The binder covers two helical stretches of its target, a MoaD/ThiS family protein from Candidatus Methanosuratincola, along with the loops that follow them. This surface mixes charged side chains with a small hydrophobic patch.

Target: MGTVCVRLFADLRERAGRDRAILEFSDRPSIKEVLEKVLVEIPSLEGAVFKNGKFDESYKVMSGKELVPPADFGKKLSDGTVAILPPVSGG

Starting antibody Fv: VH: EVQLQQSGPELVKPGASVKMSCKASGYDFDSSNIHWVKQKPGQGLEWIGFIIIFLGLTKYNEKFKGKATLTSDKSSSTAYMELSSLTSKDSAVYYCARWDPYIGAISYWGQGTTLTVSS VL: DVLMTQTPLSLPVSLGDQASISCRSSQSLEGDYPNNFLEWYLQKPGQSPKLLIYKASKLASGVPDRFSGSGSGTDFTLKISRVEAEDLGVYYCFQDFYSPYTFGGGTKLEIK

Modelled complex:
């Protein structure tokens, strides 16, 4: 069983009403699968970090200490911790 | 304007299954979730679950796992709920309702589908 | 499951009266921030429920301002400043913070 802790920061915590989600998977998930399950578990994230059920790619996803680019969301997760970070202001 | 048009009343025998529909119009069907709620005659409301239309993913109240199955058809803007192994306890009015991501709440309800399971 | 307890179960009123309905939850509906995941619905006889209040205190579109919601954490109140005939029906509170989402048992607002 794969347990993934998804950490939420800044305004995402307010939107979700919590600072994390603990997700259970039967197999090691991809980032894409983690993000989809977060929306199932915390639907209030729609309209913020999700738009029309799609992850807003202006948000950043960390797997452990590594930034995961959207092109790699299909890869299986190697760390049990994922963080969703708000967009970097100022460019 | 937002509308959720539910299928008509159902009279079924115990042990059968029924699939009821909820046709949406007046908004982008893919952009929001559809919730389902049970109301027994003269009683309160009980949340069944929801479906995320864009993804086809569902969340169920544990009490309804194995009883209810939620699906959708994007091409017809229609959500469905199938209830299986019907008993008299399943006789109720069933509502579909749109969850509005901008307010973060269920904002509009269909007119309800009455299910009667004859004993 | 989060238990939602409404009081009173029945509230007889005269038109023009102020009405107050209580909803208590078995767990706090206030997250890490001052958001409360609590809605109020009115179901008029023979109709489907309609949203009145979301996030405990925010008035839904098209709802008259004689309706107001207040409270936080586990204790919530819906008030109607001056009851009109169209306000009669059953009021439900609803929490959508903890799965399974749960409704209160309802409060019937009716004429004396």
């Amino acid at each position: 069983m794969g347990t993934v802790c998804v950490r939420l920061f800044a305004d995402l915590r307010e939107r979700a009403g919590r600072d994390r989600a603990i997700l259970e998977f039967s197999d090691r998930p991809s980032i894409k699968e983690v993000l989809e399950k977060v929306l199932v578990e915390i639907p209030s994230l729609e309209g913020a970090v999700f738009k029309n059920g799609k992850f807003d790619e202006s948000y950043k996803v960390m797997s452990g200490k590594e930034l995961v680019p959207p092109a790699d969301f299909g890869k299986k997760l190697s760390d049990g911790t994922v963080a969703i970070l708000p967009p970097v202001s100022g460019g | 304007e937002v509308q959720l048009q539910q299928s008509g009343p159902e009279l079924v025998k115990p042990g059968a299954s029924v699939k009821m529909s909820c046709k949406a119009s007046g908004y982008d069907f893919d952009s929001s979730n559809i919730h389902w709620v049970k109301q027994k005659p003269g009683q309160g409301l009980e949340w069944i679950g929801f479906i995320i239309i864009f993804l086809g993913l569902t969340k169920y109240n544990e009490k309804f796992k194995g009883k209810a199955t939620l699906t959708s058809d994007k091409s017809s803007s229609t959500a469905y709920m199938e209830l299986s192994s019907l008993t008299s306890k399943d006789s109720a009015v069933y509502y579909c309702a749109r969850w509005d991501p901008y307010i973060g709440a269920i904002s509009y309800w269909g007119q309800g589908t009455t299910l009667t399971v004859s004993s | 499951d989060v238990l939602m307890t409404q009081t009173p179960l029945s509230l007889p009123v005269s038109l023009g009266d102020q009405a107050s309905i209580s909803c208590r939850s078995s767990q706090s509906l206030e997250g890490d921030y001052p958001n409360n995941f609590l809605e109020w619905y009115l179901q008029k006889p023979g109709q489907s429920p309609k949203l009145l209040i979301y996030k405990a205190s925010k008035l839904a579109s098209g709802v008259p301002d004689r309706f107001s919601g207040s409270g936080s954490g586990t204790d919530f109140t819906l008030k109607i400043s001056r009851v009109e005939a169209e306000d009669l029906g059953v009021y439900y509170c609803f929490q959508d913070f903890y799965s399974p989402y749960t409704f209160g048992g309802g409060t019937k607002l009716e004429i004396k």

Numbering is sequential along each chain. H: and L: mark the binder's heavy and light chains, and unprefixed residues belong to the target. The light chain meets R13 to D19, while the heavy chain lies mainly across E36 to K54. Each step is compared with the parent, the best design so far. All structures and binding outcomes are computed, and none has been measured.

## Step 1: CDR-H3 and CDR-L1

Should the binder carry H:I103L/L:G31Q/L:P34Y, its affinity is predicted to fall. In the parent, L:G31 grazes G17 and the other two residues make no steady contact. The variant has no reliable pose, so the contacts cannot explain the loss. The parent stays.

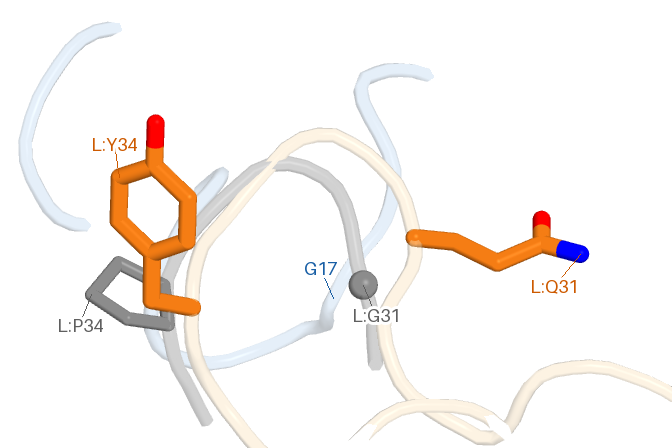
L:G31Q and L:P34Y near G17, laid onto the parent's pose, with old side chains gray, new ones orange and target residues blue. Each close-up shows one of several predicted models, with close polar atoms joined by dashes; the description keeps to bonds found in a majority of the models.

## Step 2: Trading bulk within CDR-H3

The binder with H:W99Y/H:G104I/L:P34Y is predicted to outbind the parent. H:W99 packs against P43, S44 and E46, whereas tyrosine only brushes the first two. H:I104 adds packing on R15 and S44, plausibly filling space that glycine leaves empty. L:Y34 makes no steady contact, but nearby L:D32 gains a salt bridge to R13 as L:Y33 loses its hydrogen bond there. All three mutations are kept and share the credit.

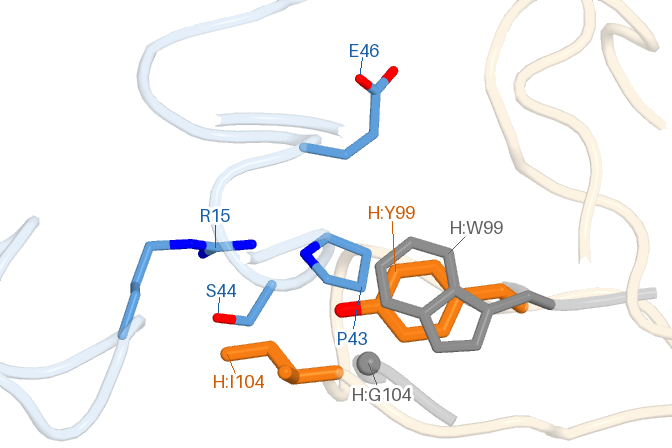
H:W99Y and H:G104I with R15, P43, S44 and E46.

## Step 3: Three smaller side chains

The H:F54I/H:Y99L/H:I104V mutations severely compromise predicted affinity, and no dependable pose emerges. They remove a ring resting on G53 and another near P43 and S44, and shorten the side chain against R15. Lost packing is a likely cause, though no single mutation can be blamed.

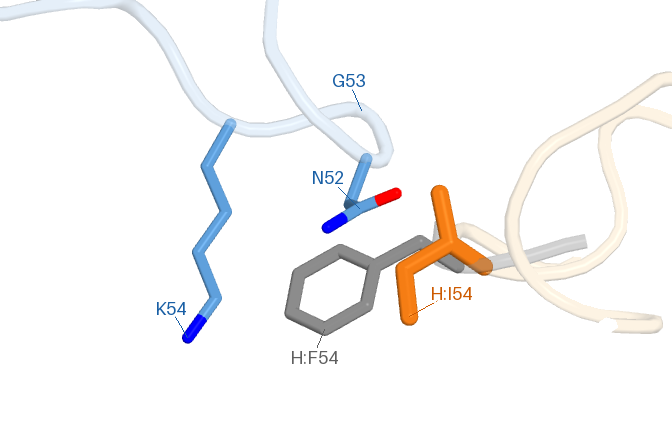
H:F54I with N52, G53 and K54.

## Step 4: Reshaping heavy-chain side chains

What H:F50W/H:L55I/H:Y99F does to predicted binding is reduce it sharply. The changes enlarge the ring on P43, move a branch in the side chain on E36 and remove the hydroxyl of H:Y99. They look conservative, but the variant cannot be placed with confidence, and the cause remains open.

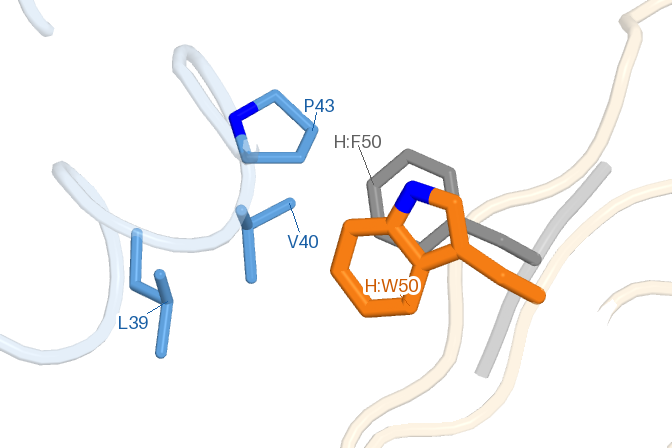
H:F50W with L39, V40 and P43.

## Step 5: A charge in CDR-H3

An aromatic-to-acidic change, H:Y102D, strengthens predicted binding and is carried forward. Neither residue touches the target steadily, so contacts do not explain the gain. An effect on loop shape or overall charge is possible.

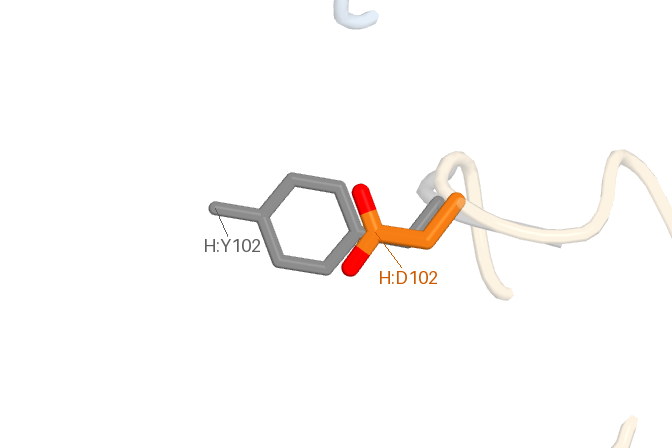
H:Y102D, with no target residue close enough to be drawn.

## Step 6: The partner of E46

Should the binder carry H:N33T, its affinity is expected to rise. Both asparagine and threonine hydrogen-bond to E46, but the shorter, branched threonine may hold that bond with less freedom. H:Y99 shifts its packing from P43 to E46, and H:S31 settles against N52. The mutation joins the parent.

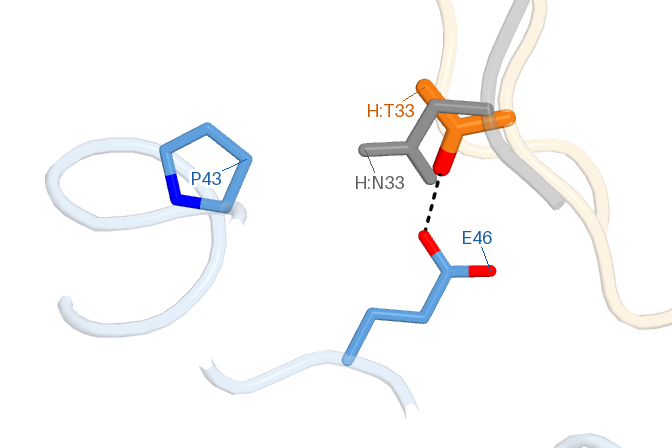
H:N33T with P43 and E46.

## Step 7: Changes in three loops

The binder with H:L55Y/H:I104L/L:Y33F falls far below the parent in predicted binding. H:L104 and L:F33 keep their predecessors' contacts. H:Y55, however, leaves E36 for L39 and F50, both of which H:F54 loses, while H:Y99 slips off E46. The two adjacent rings may compete for one patch, although the tyrosine is not tested alone.

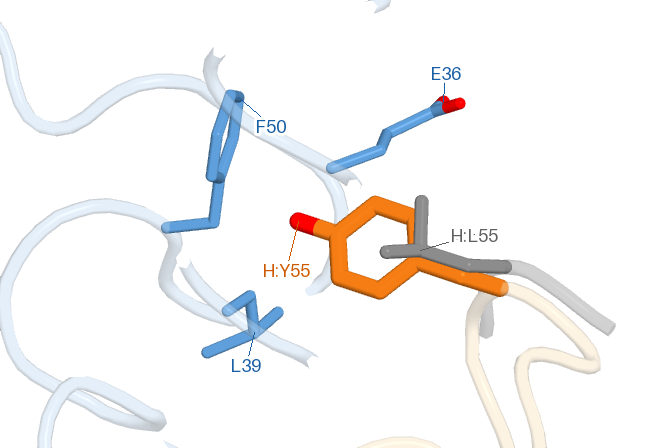
H:L55Y with E36, L39 and F50.

## Step 8: The lysine in CDR-H2

The H:K59Y mutation greatly compromises predicted affinity and leaves no trustworthy pose. Lysine suits this site twice over: its hydrocarbon stem lies on V40 and its charged tip pairs with E41. Tyrosine cannot form that salt bridge, which probably accounts for much of the loss.

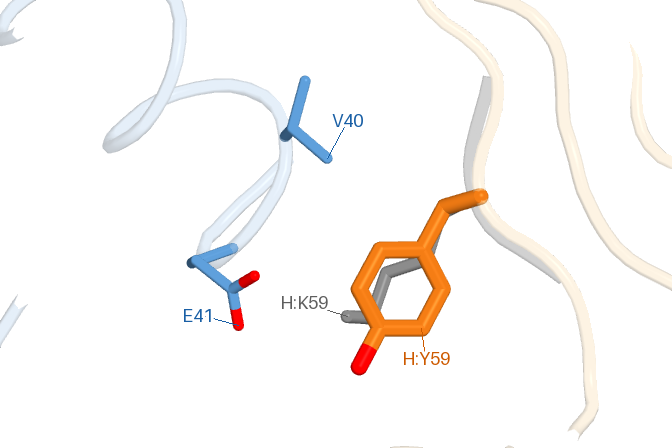
H:K59Y with V40 and E41, laid onto the parent's pose.

## Step 9: A ring in CDR-H1

What H:S32H does to predicted binding is essentially nothing. Histidine, like serine, only skims E46. The neighboring H:T33 gains a backbone hydrogen bond to E46 without evident benefit, and the parent stays.

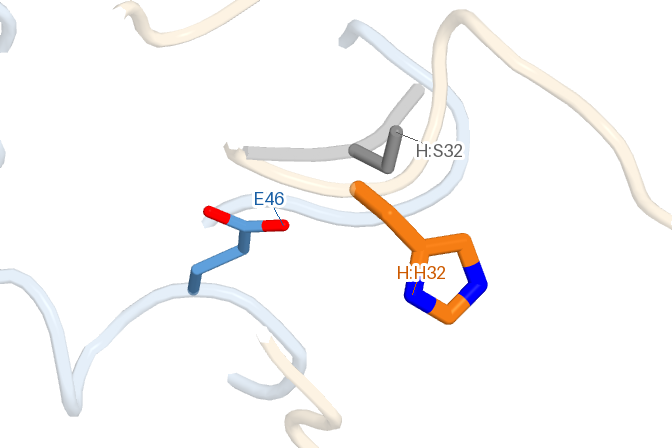
H:S32H with E46.

## Step 10: The glycine in CDR-L1

A glycine-to-amide change, L:G31Q, now on its own, leaves predicted binding about as it is. Glutamine packs on R18, and L:F37 gains A16 and S44, but L:D32 gives up its salt bridge to R13 and its backbone bond to G17. These shifts may cancel, and the mutation is not kept.

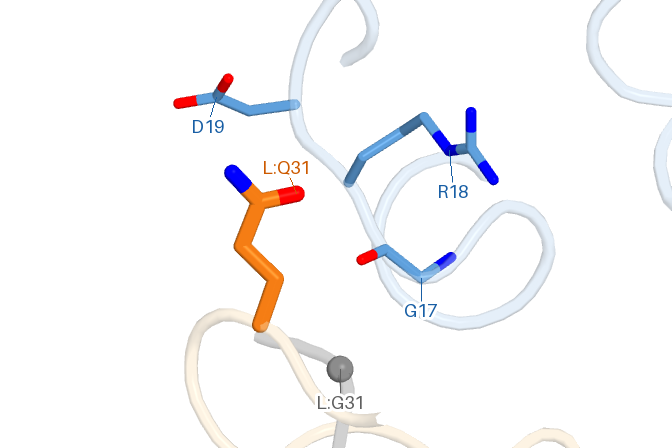
L:G31Q with G17, R18 and D19.

## Step 11: The edges of the interface

Should the binder carry H:S32H/H:L57A/L:E30S, its affinity is predicted to rise. H:L57 packs on E36 and V40, whereas alanine scarcely reaches V40. L:S30 removes a charge that has no steady partner. H:T33 again gains its backbone bond to E46, H:P101 reaches G47 and L:Y33 reaches G17, while the R13 salt bridge disappears. Since H:S32H alone is neutral, the gain probably involves one or both of the other mutations. All three are carried forward.

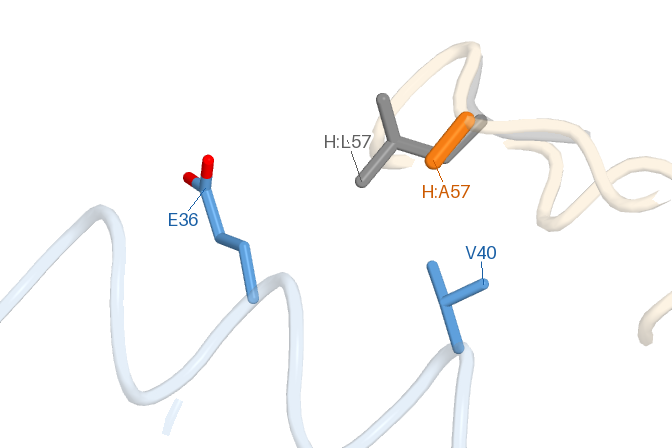
H:L57A with E36 and V40.

## Step 12: Polar groups near the target backbone

The binder with H:D30T/L:G31E/L:F37H roughly matches the parent in predicted binding. H:T30 loses a faint contact with G53. L:H37 hydrogen-bonds to the backbone of R15 and A16, and L:E31 takes over the G17 backbone bond from L:D32. The glutamate also bonds to the backbone of D19 but sits near its negative charge, which may offset the gains. The parent stays.

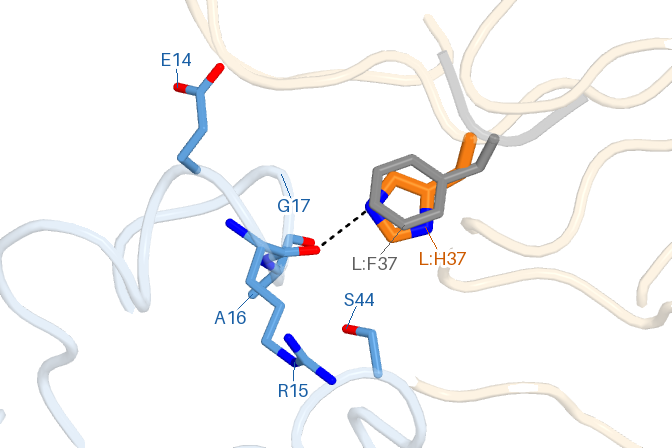
L:F37H with E14, R15, A16, G17 and S44.

## Step 13: CDR-H1, CDR-H2 and CDR-L3

The H:S31T/H:I52L/L:F97W mutations heavily compromise predicted affinity. H:T31 packs on N52, which serine only grazes, and H:L52 retains L39 and V40. L:W97 still covers G17 and R18 but loses the backbone hydrogen bond to R18, and L:F37 comes off A16. The larger ring may push the light chain out of position, though its effect is not isolated.

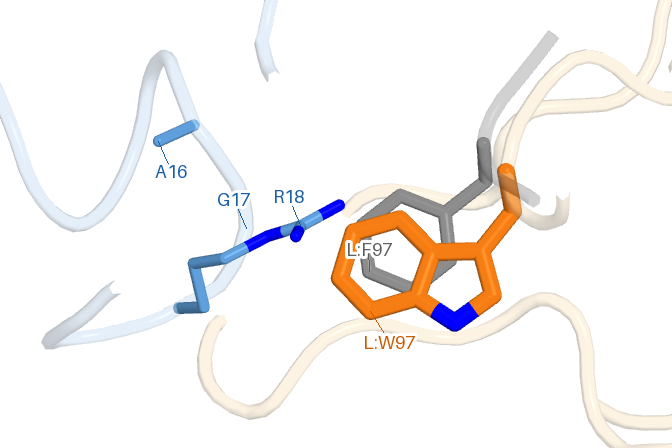
L:F97W with A16, G17 and R18.

## Step 14: Bulk at L:S30

What L:S30W does to predicted binding is very little. Neither side chain holds a contact with the target, which probably explains why so much bulk is tolerated. L:Y33 loses its packing on G17, and the mutation is dropped.

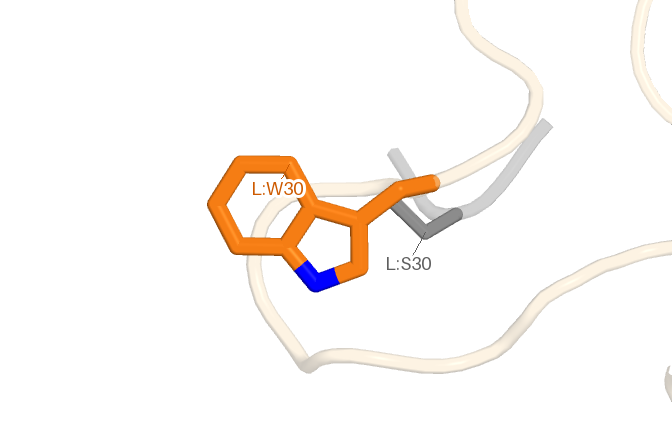
L:S30W, with no target residue close enough to be drawn.

## Step 15: Two phenylalanines and an amide

A triple change, H:L55F/L:G31N/L:Y101F, weakens predicted binding. L:N31 bonds to the G17 backbone as L:D32 lets go, and L:F101 packs more closely on P43. H:F55 keeps E36 and adds L39 and F50, but H:F54 loses both, just as in step 7. The repetition suggests that a ring here displaces its neighbor, although other mutations accompany it both times.

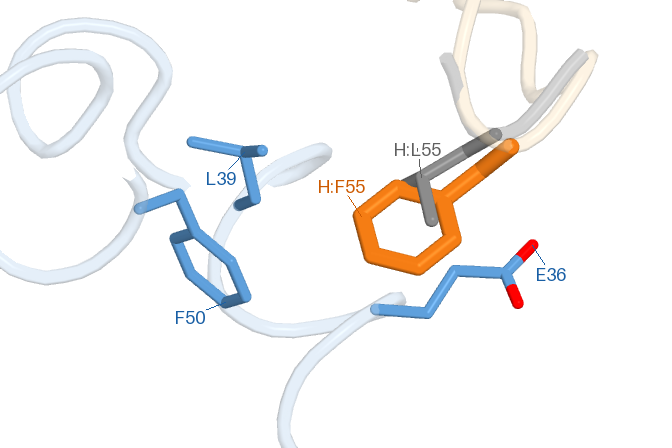
H:L55F with E36, L39 and F50.

## Step 16: Proline in CDR-L1

Should the binder carry L:G31P, its affinity is expected to fall. Proline packs on G17, but L:D32 loses its backbone bond there and L:Y33 leaves R13 and E14. Glutamine breaks the same bond without a net penalty, so the likelier cause is a constrained backbone that pulls L:Y33 off the helix.

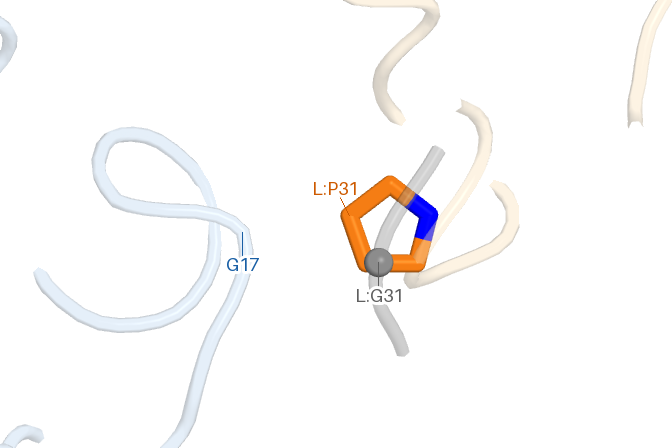
L:G31P with G17.

## What the target asks of a binder

The best design is that of step 11, predicted to bind far better than the start. It carries H:S32H/H:N33T/H:L57A/H:W99Y/H:Y102D/H:G104I and L:E30S/L:P34Y.

Final design: VH: EVQLQQSGPELVKPGASVKMSCKASGYDFDSHTIHWVKQKPGQGLEWIGFIIIFLGATKYNEKFKGKATLTSDKSSSTAYMELSSLTSKDSAVYYCARYDPDIIAISYWGQGTTLTVSS VL: DVLMTQTPLSLPVSLGDQASISCRSSQSLSGDYYNNFLEWYLQKPGQSPKLLIYKASKLASGVPDRFSGSGSGTDFTLKISRVEAEDLGVYYCFQDFYSPYTFGGGTKLEIK

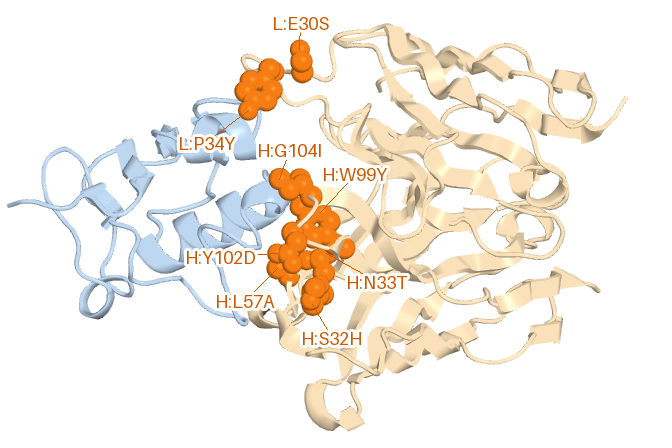
The final complex, with the target pale blue, the binder pale orange and side chains that differ from the start as orange spheres.

The predictions favor hydrophobic cover for L39, V40, P43 and F50, supplied by H:F50, H:I52 and H:F54, with aliphatic H:L55 on E36 and positively charged H:K59 paired with E41. E46 is best served by a small hydrogen-bonding residue, H:T33, with H:Y99 and H:P101 alongside, while branched H:I104 lies on R15 and S44. Aspartate is preferred to tyrosine at H:102, despite making no steady contact.

From R13 to R18, the modelled interface relies on the rings of L:Y33, L:F37 and L:F97, and on hydrogen bonds from L:D32, L:N35, L:F97 and H:P101 to the target's backbone. Histidine can stand in at L:37, at least in combination.

The predictions argue against losing the charge of H:K59 or placing proline at L:31. Less certainly, they disfavor a ring at H:55, tryptophan at H:50 or L:97, and shrinking H:F54, H:Y99 and H:I104 together. An added contact tends to bring no predicted gain when it costs a neighbor its hold on the target.